# Antibody Fv edits against LSm5

The target was U6 snRNA-associated Sm-like protein LSm5: MASQILPLELVDKCVGSKIWVVMKGEKEFSGTLVGFDDYVNMVLEDVTEYDGSGEQVKLKKILLNGNNICMLIPGGFGEEGS

The starting Fv, numbered sequentially along each chain: VH: QVQLVQSGAEVKKPGSSVKVSCKASGYTFTKYVINWVRQAPGQGLEWMGWINPSNGFTYYNPKFKGRVTITADKSTSTAYMELSSLRSEDTAVYYCARQNIPQLLDYWGQGTTVTVSS VL: DIVMTQSPDSLAVSLGERATINCRSSQSFLDSNGYTLLEWYQQKPGQPPKLLIYKVSNRASGVPDRFSGSGSGTDFTLTISSLQAEDVAVYYCFHVFNFLYTFGGGTKVEIK

Co-folded model of the target and the binder:
């Protein structure tokens, strides 16, 4: 089966809300989607980076290369009620 | 702590609608996606869809094809699932569940039994 | 569409013995690094499901060490190393890829 392609229409609906982005490799990012282009290169703000070890790095703003995106999950990320 | 408290059991006629509520407490409602999952008697779990309460964005299992509507009220921290054109096979327990990261469905409501009978 | 197939449908195991539950997806979602979001849920009679394992092999908070998950590609396993009476339940695998969420059909575990 071919890889699933994210419809740009669904990505557009996430602009302005928090998303969880899983990159090829072990890096994950949670942040607010500011915008994206036709290649799904993304700008996120108020970002938390997770490196697979459980360590968290706070970043103000990042650009993610769409070629390296494995998975995108809309929704909040929080520590409440853990 | 985190709680999801659902509305009470419902008995419905075929062709009608049901709306189940899920009141969240113990956390910031708008930070977490809410999922709806159902379970017919003696059967497994079936994902119905989710809502992001911060912006109202929803995504539905195509199996339900326009029969399910999920909404959220930020002012009351309550999510709703409405299923229309009810059939006998819609008889099930309906659950809401909080979506977190990286543990997706970490807290569940107690379930709401919906019985569809003529 | 993704189908998650669990086997066996039911399993009877003596107290203290090992229980093994399998889950197979109809598609592989492995990227070049083998990443998969697969979870295991436990549901006891009359109760909502409870998360046991996330990201294939990570135990959720409060889950005893006797529960472990493993697997990759299309094949995943939940193992209960020494079955206890409170482990009688139905176990479900759950697969997540982007906006698509799918439960397996469930495996009932009973005391022999």
């Amino acid at each position: 089966m071919a890889s699933q392609i994210l419809p740009l229409e669904l990505v557009d609906k996430c602009v302005g809300s928090k998303i969880w982005v899983v990159m090829k490799g072990e890096k994950e990012f949670s942040g607010t989607l500011v915008g994206f282009d036709d290649y799904v290169n993304m700008v996120l703000e108020d970002v938390t980076e997770y490196d697979g070890s459980g360590e968290q790095v706070k970043l103000k703003k990042i650009l993610l290369n769409g070629n390296n995106i494995c998975m995108l999950i809309p929704g909040g990320f929080g520590e409440e009620g853990s | 702590q985190v709680q999801l408290v659902q509305s009470g059991a419902e008995v419905k006629k075929p062709g009608s609608s049901v709306k189940v509520s899920c009141k969240a407490s113990g956390y910031t409602f708008t930070k977490y996606v809410i999922n709806w999952v159902r379970q017919a008697p003696g059967q497994g779990l079936e994902w119905m869809g989710w809502i992001n309460p911060s912006n109202g964005f929803t995504y539905y299992n195509p199996k339900f094809k326009g029969r399910v509507t999920i909404t959220a009220d930020k002012s009351t921290s309550t999510a709703y699932m409405e299923l229309s054109s009810l059939r006998s096979e819609d008889t099930a327990v309906y659950y809401c569940a909080r979506q977190n990261i990286p543990q997706l469905l970490d807290y569940w409501g107690q379930g709401t039994t919906v019985t569809v009978s003529s | 569409d993704i189908v998650m197939t669990q086997s066996p449908d039911s399993l009877a195991v003596s107290l203290g013995e090992r229980a093994t539950i399998n889950c197979r997806s109809s598609q592989s979602f492995l990227d070049s690094n083998g990443y998969t979001l697969l979870e295991w849920y436990q549901q006891k009679p009359g109760q909502p499901p409870k998360l046991l394992i996330y990201k294939v092999s990570n135990r959720a908070s409060g889950v005893p060490d006797r529960f472990s998950g493993s697997g990759s590609g299309t094949d995943f396993t939940l193992t209960i190393s020494s079955l206890q009476a409170e482990d009688v339940a139905v176990y479900y695998c759950f697969h997540v890829f982007n906006f698509l969420y799918t439960f397996g059909g469930g495996t009932k575990v009973e005391i022999k």

All structures and binding outcomes here were computer predictions, not measurements.

## Candidate 1

Per the model, VH F57W with VL D31Y moved binding downward from the starting reference. VH F57, in CDR-H2, had rested against target K13, while VL D31 had no stable contact. Both side chains grew, but without a reliable pose, crowding was only a guess.

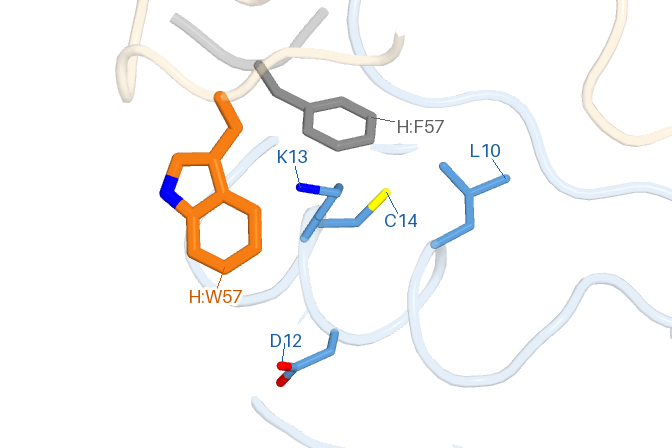
VH F57W near target L10, K13 and C14, with the old side chain gray, the new one orange and target residues blue. The close-ups each come from a single predicted structure, whose polar contacts are dashed; only those that persist from model to model count as bonds in the text.

## Candidate 2

The predicted verdict on VH P102I, VL D31W and VL K55N was much weaker binding. VL K55 had lain against target W20 and formed a salt bridge with target E28, which neutral asparagine cannot do. Replacing proline may also have loosened CDR-H3, though no dependable structure emerged.

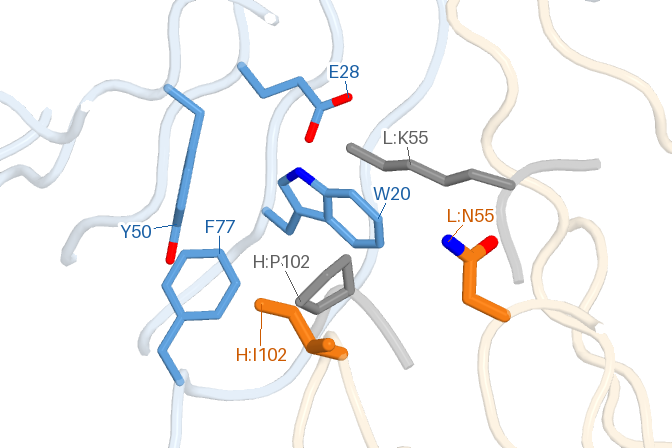
VH P102I and VL K55N near target W20, E28 and F77.

## Candidate 3

With VH Y32T, VL D31H and VL F99I present, the modelled hold loosened greatly. VH Y32 had covered target G78 and E80, and VL F99 had nestled against target L10, L72 and P74. Smaller, branched replacements plausibly covered less surface, but the pose was uncertain.

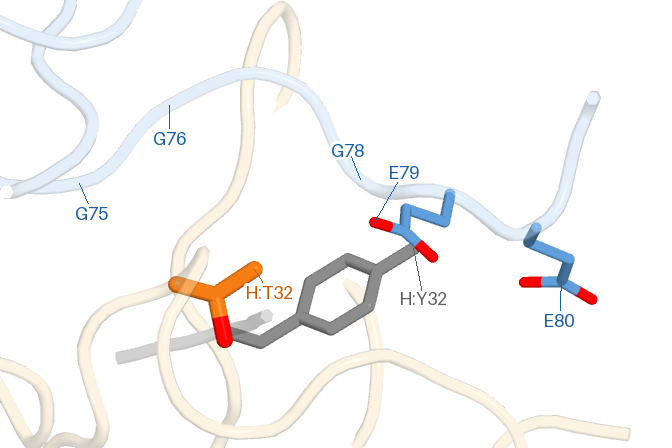
VH Y32T beside target G78 and E80.

## Candidate 4

With VH I101R and VH L104F tried in CDR-H3, predicted binding rose sharply. VH I101 had touched target W20, G76 and F77. Arginine kept W20 and F77, reached target Y50 and formed a salt bridge with target E28. Its long stem and charged tip seemed well suited to aromatics beside an acid.

VH L104 had only grazed target W20, whereas phenylalanine packed against both W20 and I73. VL V96 also gained contact with target I73. Neither edit was tested alone, and the pair became the reference.

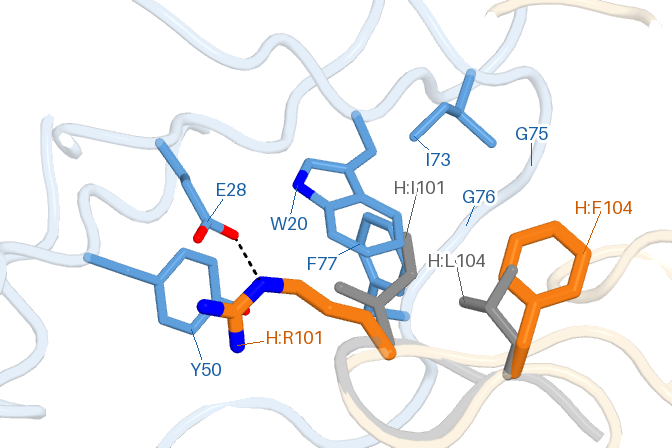
VH I101R and VH L104F among target W20, E28, Y50 and I73.

## Candidate 5

Here VH K31D, VH Q103T and VL Y35R raised predicted binding. In CDR-L1, tyrosine had touched target V22 and hydrogen-bonded to target E28. Arginine made that bond a salt bridge, kept V22, reached target G25 and C70, and hydrogen-bonded to the target backbone at M23 and G25.

VH position 31 kept its backbone bond to target G76, VH position 103 still had no stable contact, and VH R98 gained a salt bridge with target E80. VL R35 looked the likeliest contributor, though it was not isolated. All three edits entered the reference.

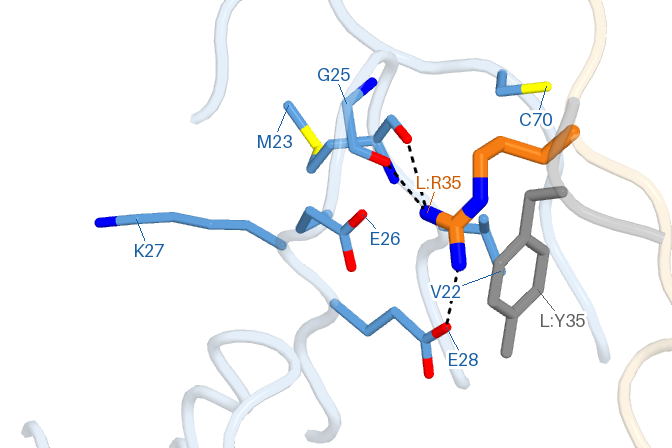
VL Y35R near target V22, M23, G25 and E28.

## Candidate 6

VH Y32F, VH F104Y and VL F97L were together predicted to be strongly affinity-reducing. The first removed the side chain's means of hydrogen-bonding to the backbone of target G78. The second added a hydroxyl beside hydrophobic target W20 and I73, and the third removed a ring from target M71. No trustworthy pose distinguished these possible costs.

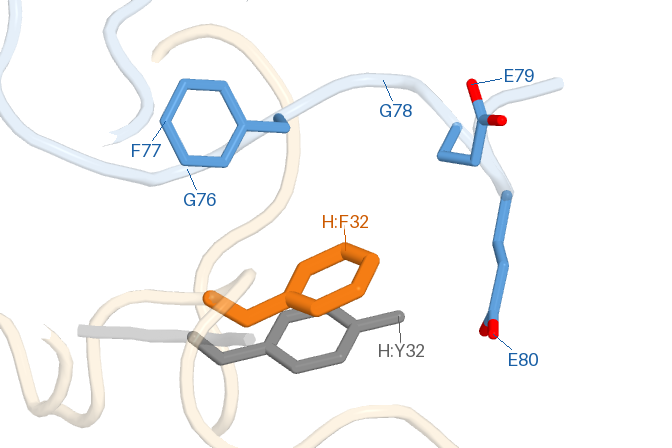
VH Y32F beside target F77 and G78.

## Candidate 7

After VH Y32H, VH N52I and VL Y101R, modelled binding fell far below the reference. Histidine may have been too short to reach the backbone of target G78. VH N52 had brushed target S17 and G75, and VL Y101 had skimmed target I73 and P74. The new contacts could not be determined.

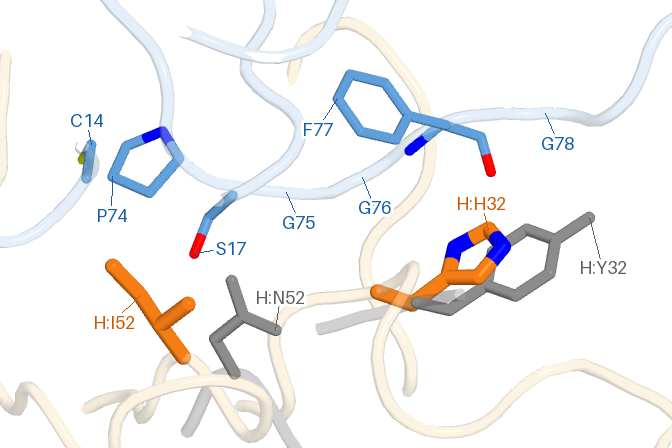
VH Y32H and VH N52I near target S17, G75 and G78.

## Candidate 8

For VL L30N with VL F97Y, the computed verdict was roughly steady binding. VL position 30 made no lasting contact either way. VL Y97 kept target M71 and added target I5, suggesting room for a hydroxyl, while VH R98 lost its salt bridge with target E80. The reference stayed unchanged.

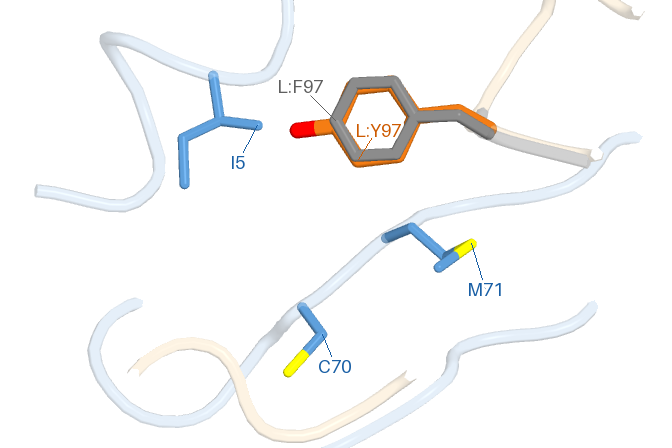
VL F97Y beside target I5 and M71.

## Candidate 9

Given VH D31L and VH R98N, the predicted grip slackened considerably, leaving no credible pose. VH D31 had bonded to target G76 through its backbone, which leucine could also offer. Asparagine removed the charge facing target E80, but candidate 8 had tolerated losing that bridge. Altered loop support was another possibility.

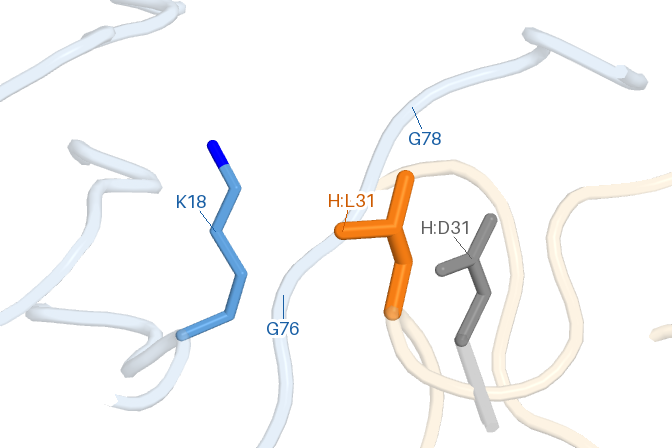
VH D31L near target K18, G76 and G78.

## Candidate 10

When VH N100V, VL R35V and VL K55R were tried, binding dropped steeply in the model. VL V35 retained only target V22, losing the backbone bonds and the salt bridge with target E28, probably a major cost. VL R55 preserved its own bridge to E28, and VH position 100 remained marginal. The VH R98 bridge and VL V96 contact with target I73 also disappeared.

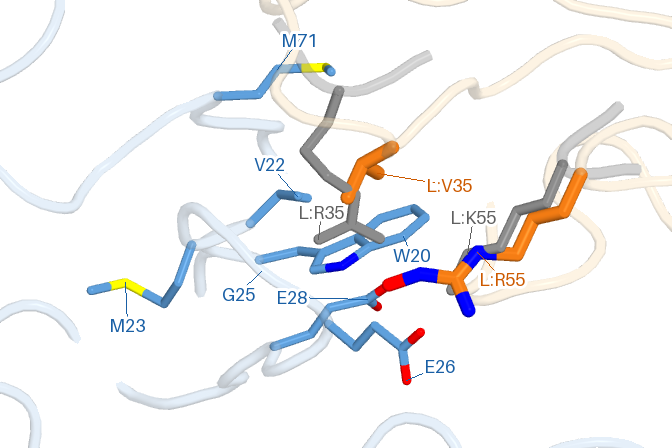
VL R35V and VL K55R near target V22, M23, G25 and E28.

## Candidate 11

Here VH F57I, VH N100F and VL Y101G greatly lowered predicted binding. VH F57 had lain across target K13 and C14, where a flat ring may fit better than a branched chain. The other positions had made only glancing contacts, and the unresolved pose left the cause open.

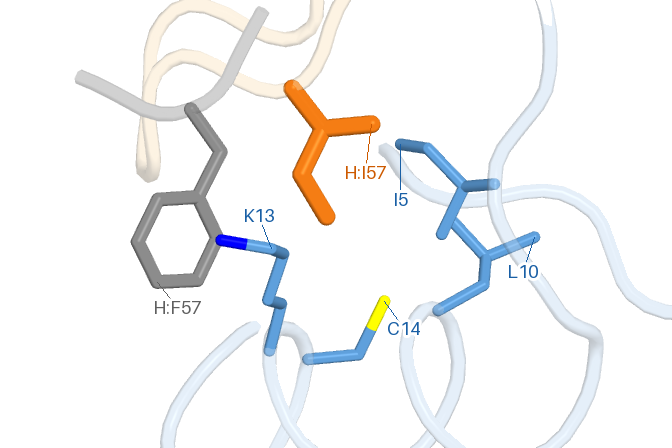
VH F57I beside target K13 and C14.

## Candidate 12

The model marked VH V33I, VH Y59G and VL F99Y as heavily affinity-reducing. VH I33 kept target P74 and added G75, but VH G59 lost target L10. VL Y99 held target L10 and P74 while losing C14 and L72. Thinner packing on this hydrophobic patch was a plausible explanation.

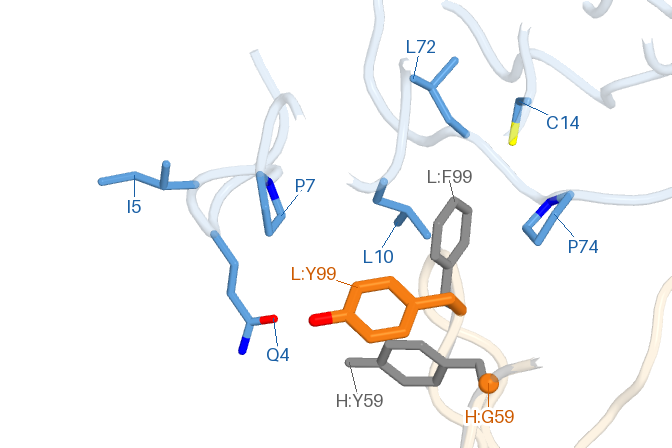
VL F99Y and VH Y59G around target L10, C14, L72 and P74.

## Candidate 13

Per the model, VH T58A with VL L100F moved binding upward. Neither position had a stable target contact before or after. Neighbouring VL F99 gained target L6, while VH R98 lost its bridge to target E80. The contacts did not clearly explain the gain, which may have come from loop positioning. This became the reference.

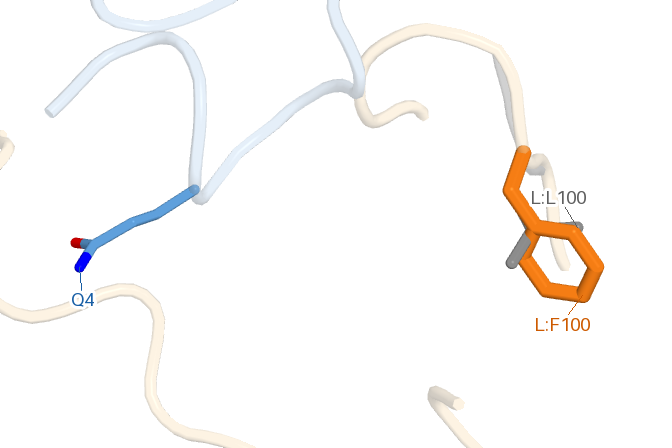
VL L100F with target Q4.

## Candidate 14

The predicted verdict on VH Y59D, VL N33S and VL L37E was far poorer binding. VH Y59 had covered target L10, VL L37 had sat against target W20 and M71, and VL N33 had been peripheral. Placing acids against hydrophobic surfaces was probably costly, although no reliable pose confirmed it.

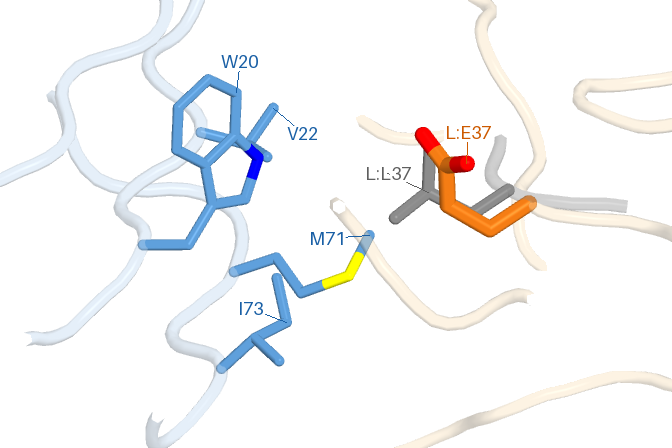
VL L37E near target W20, V22 and M71.

## Candidate 15

With VL V96T and VL Y101R in place, the expected hold weakened drastically. VL V96 had packed against target I73, and VL Y101 had lightly touched target I73 and P74. A hydroxyl and a charge may have suited this nonpolar spot poorly, but the complex could not be placed with confidence.

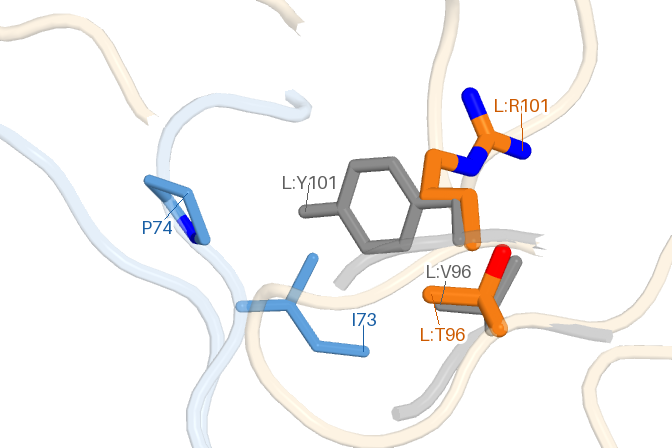
VL V96T and VL Y101R beside target I73 and P74.

## Candidate 16

Trying VH Y59Q and VL N98R sent modelled binding sharply down. VH Q59 scarcely reached target L10. VL N98 had fitted against target L6 and M71 and hydrogen-bonded to the backbone of target L72, whereas arginine only brushed that region, perhaps being too long. VL F97 also lost target I5. New contacts from VH F57 to target L10 and VL L37 to target I73 apparently did not compensate.

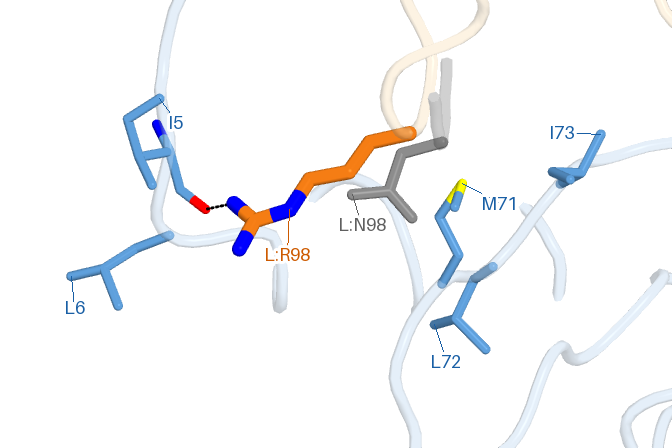
VL N98R near target L6, M71 and L72.

## Candidate 17

Here VL R35Y and VL F99Q lowered predicted binding severely. The pose shifted, and the restored tyrosine kept none of arginine's contacts with target E28 and the nearby loop. VL Q99 retained target L10 but lost L6, C14 and P74. VH V33, VL V96 and VL F97 lost packing too. Tyrosine had made contacts in earlier references, so its disengagement probably reflected the shift.

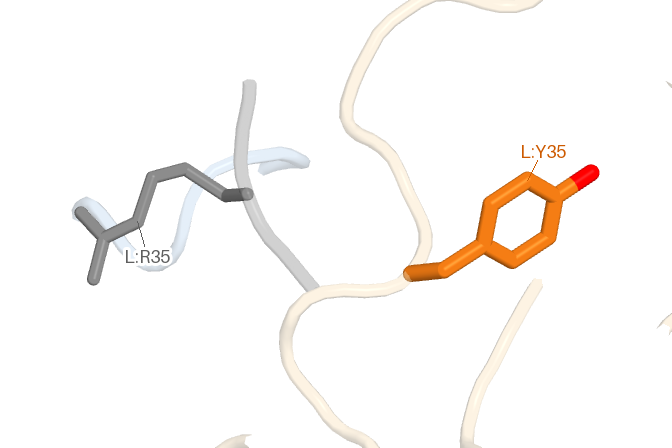
VL R35Y, with the old binder overlaid on the new pose and no target residue near enough to draw.

## What the predictions favored

Candidate 13 was the best overall, with a confidently modelled interface and far better predicted binding than the start. It carried VH K31D, T58A, I101R, Q103T and L104F, plus VL Y35R and L100F.

Its sequence: VH: QVQLVQSGAEVKKPGSSVKVSCKASGYTFTDYVINWVRQAPGQGLEWMGWINPSNGFAYYNPKFKGRVTITADKSTSTAYMELSSLRSEDTAVYYCARQNRPTFLDYWGQGTTVTVSS VL: DIVMTQSPDSLAVSLGERATINCRSSQSFLDSNGRTLLEWYQQKPGQPPKLLIYKVSNRASGVPDRFSGSGSGTDFTLTISSLQAEDVAVYYCFHVFNFFYTFGGGTKVEIK

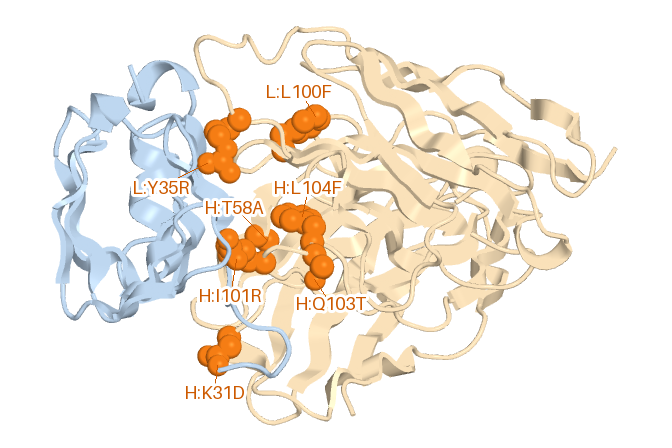
The final complex, with the target pale blue, the binder pale orange and side chains changed from the start as orange spheres.

Because edits came in groups, the preferences at single positions remained inferences. The predictions favored positive charge around target E28, supplied by VH R101, VL R35 and VL K55, with VL R35 also bonding to the target backbone. A salt bridge to target E80 appeared dispensable.

The target's W20, M71 and I73 suited hydrophobic partners: VH F104, VL L37, VL V96 and an aromatic at VL 97. Its L10, K13 and P74 were covered by the rings of VH W50, F57 and Y59 and VL F99. Target backbone bonds favored keeping tyrosine at VH 32 and compact asparagine at VL 98.

The predictions argued against shrinking those aromatics, removing positive charge near target E28, or putting polar and charged groups on the hydrophobic patches.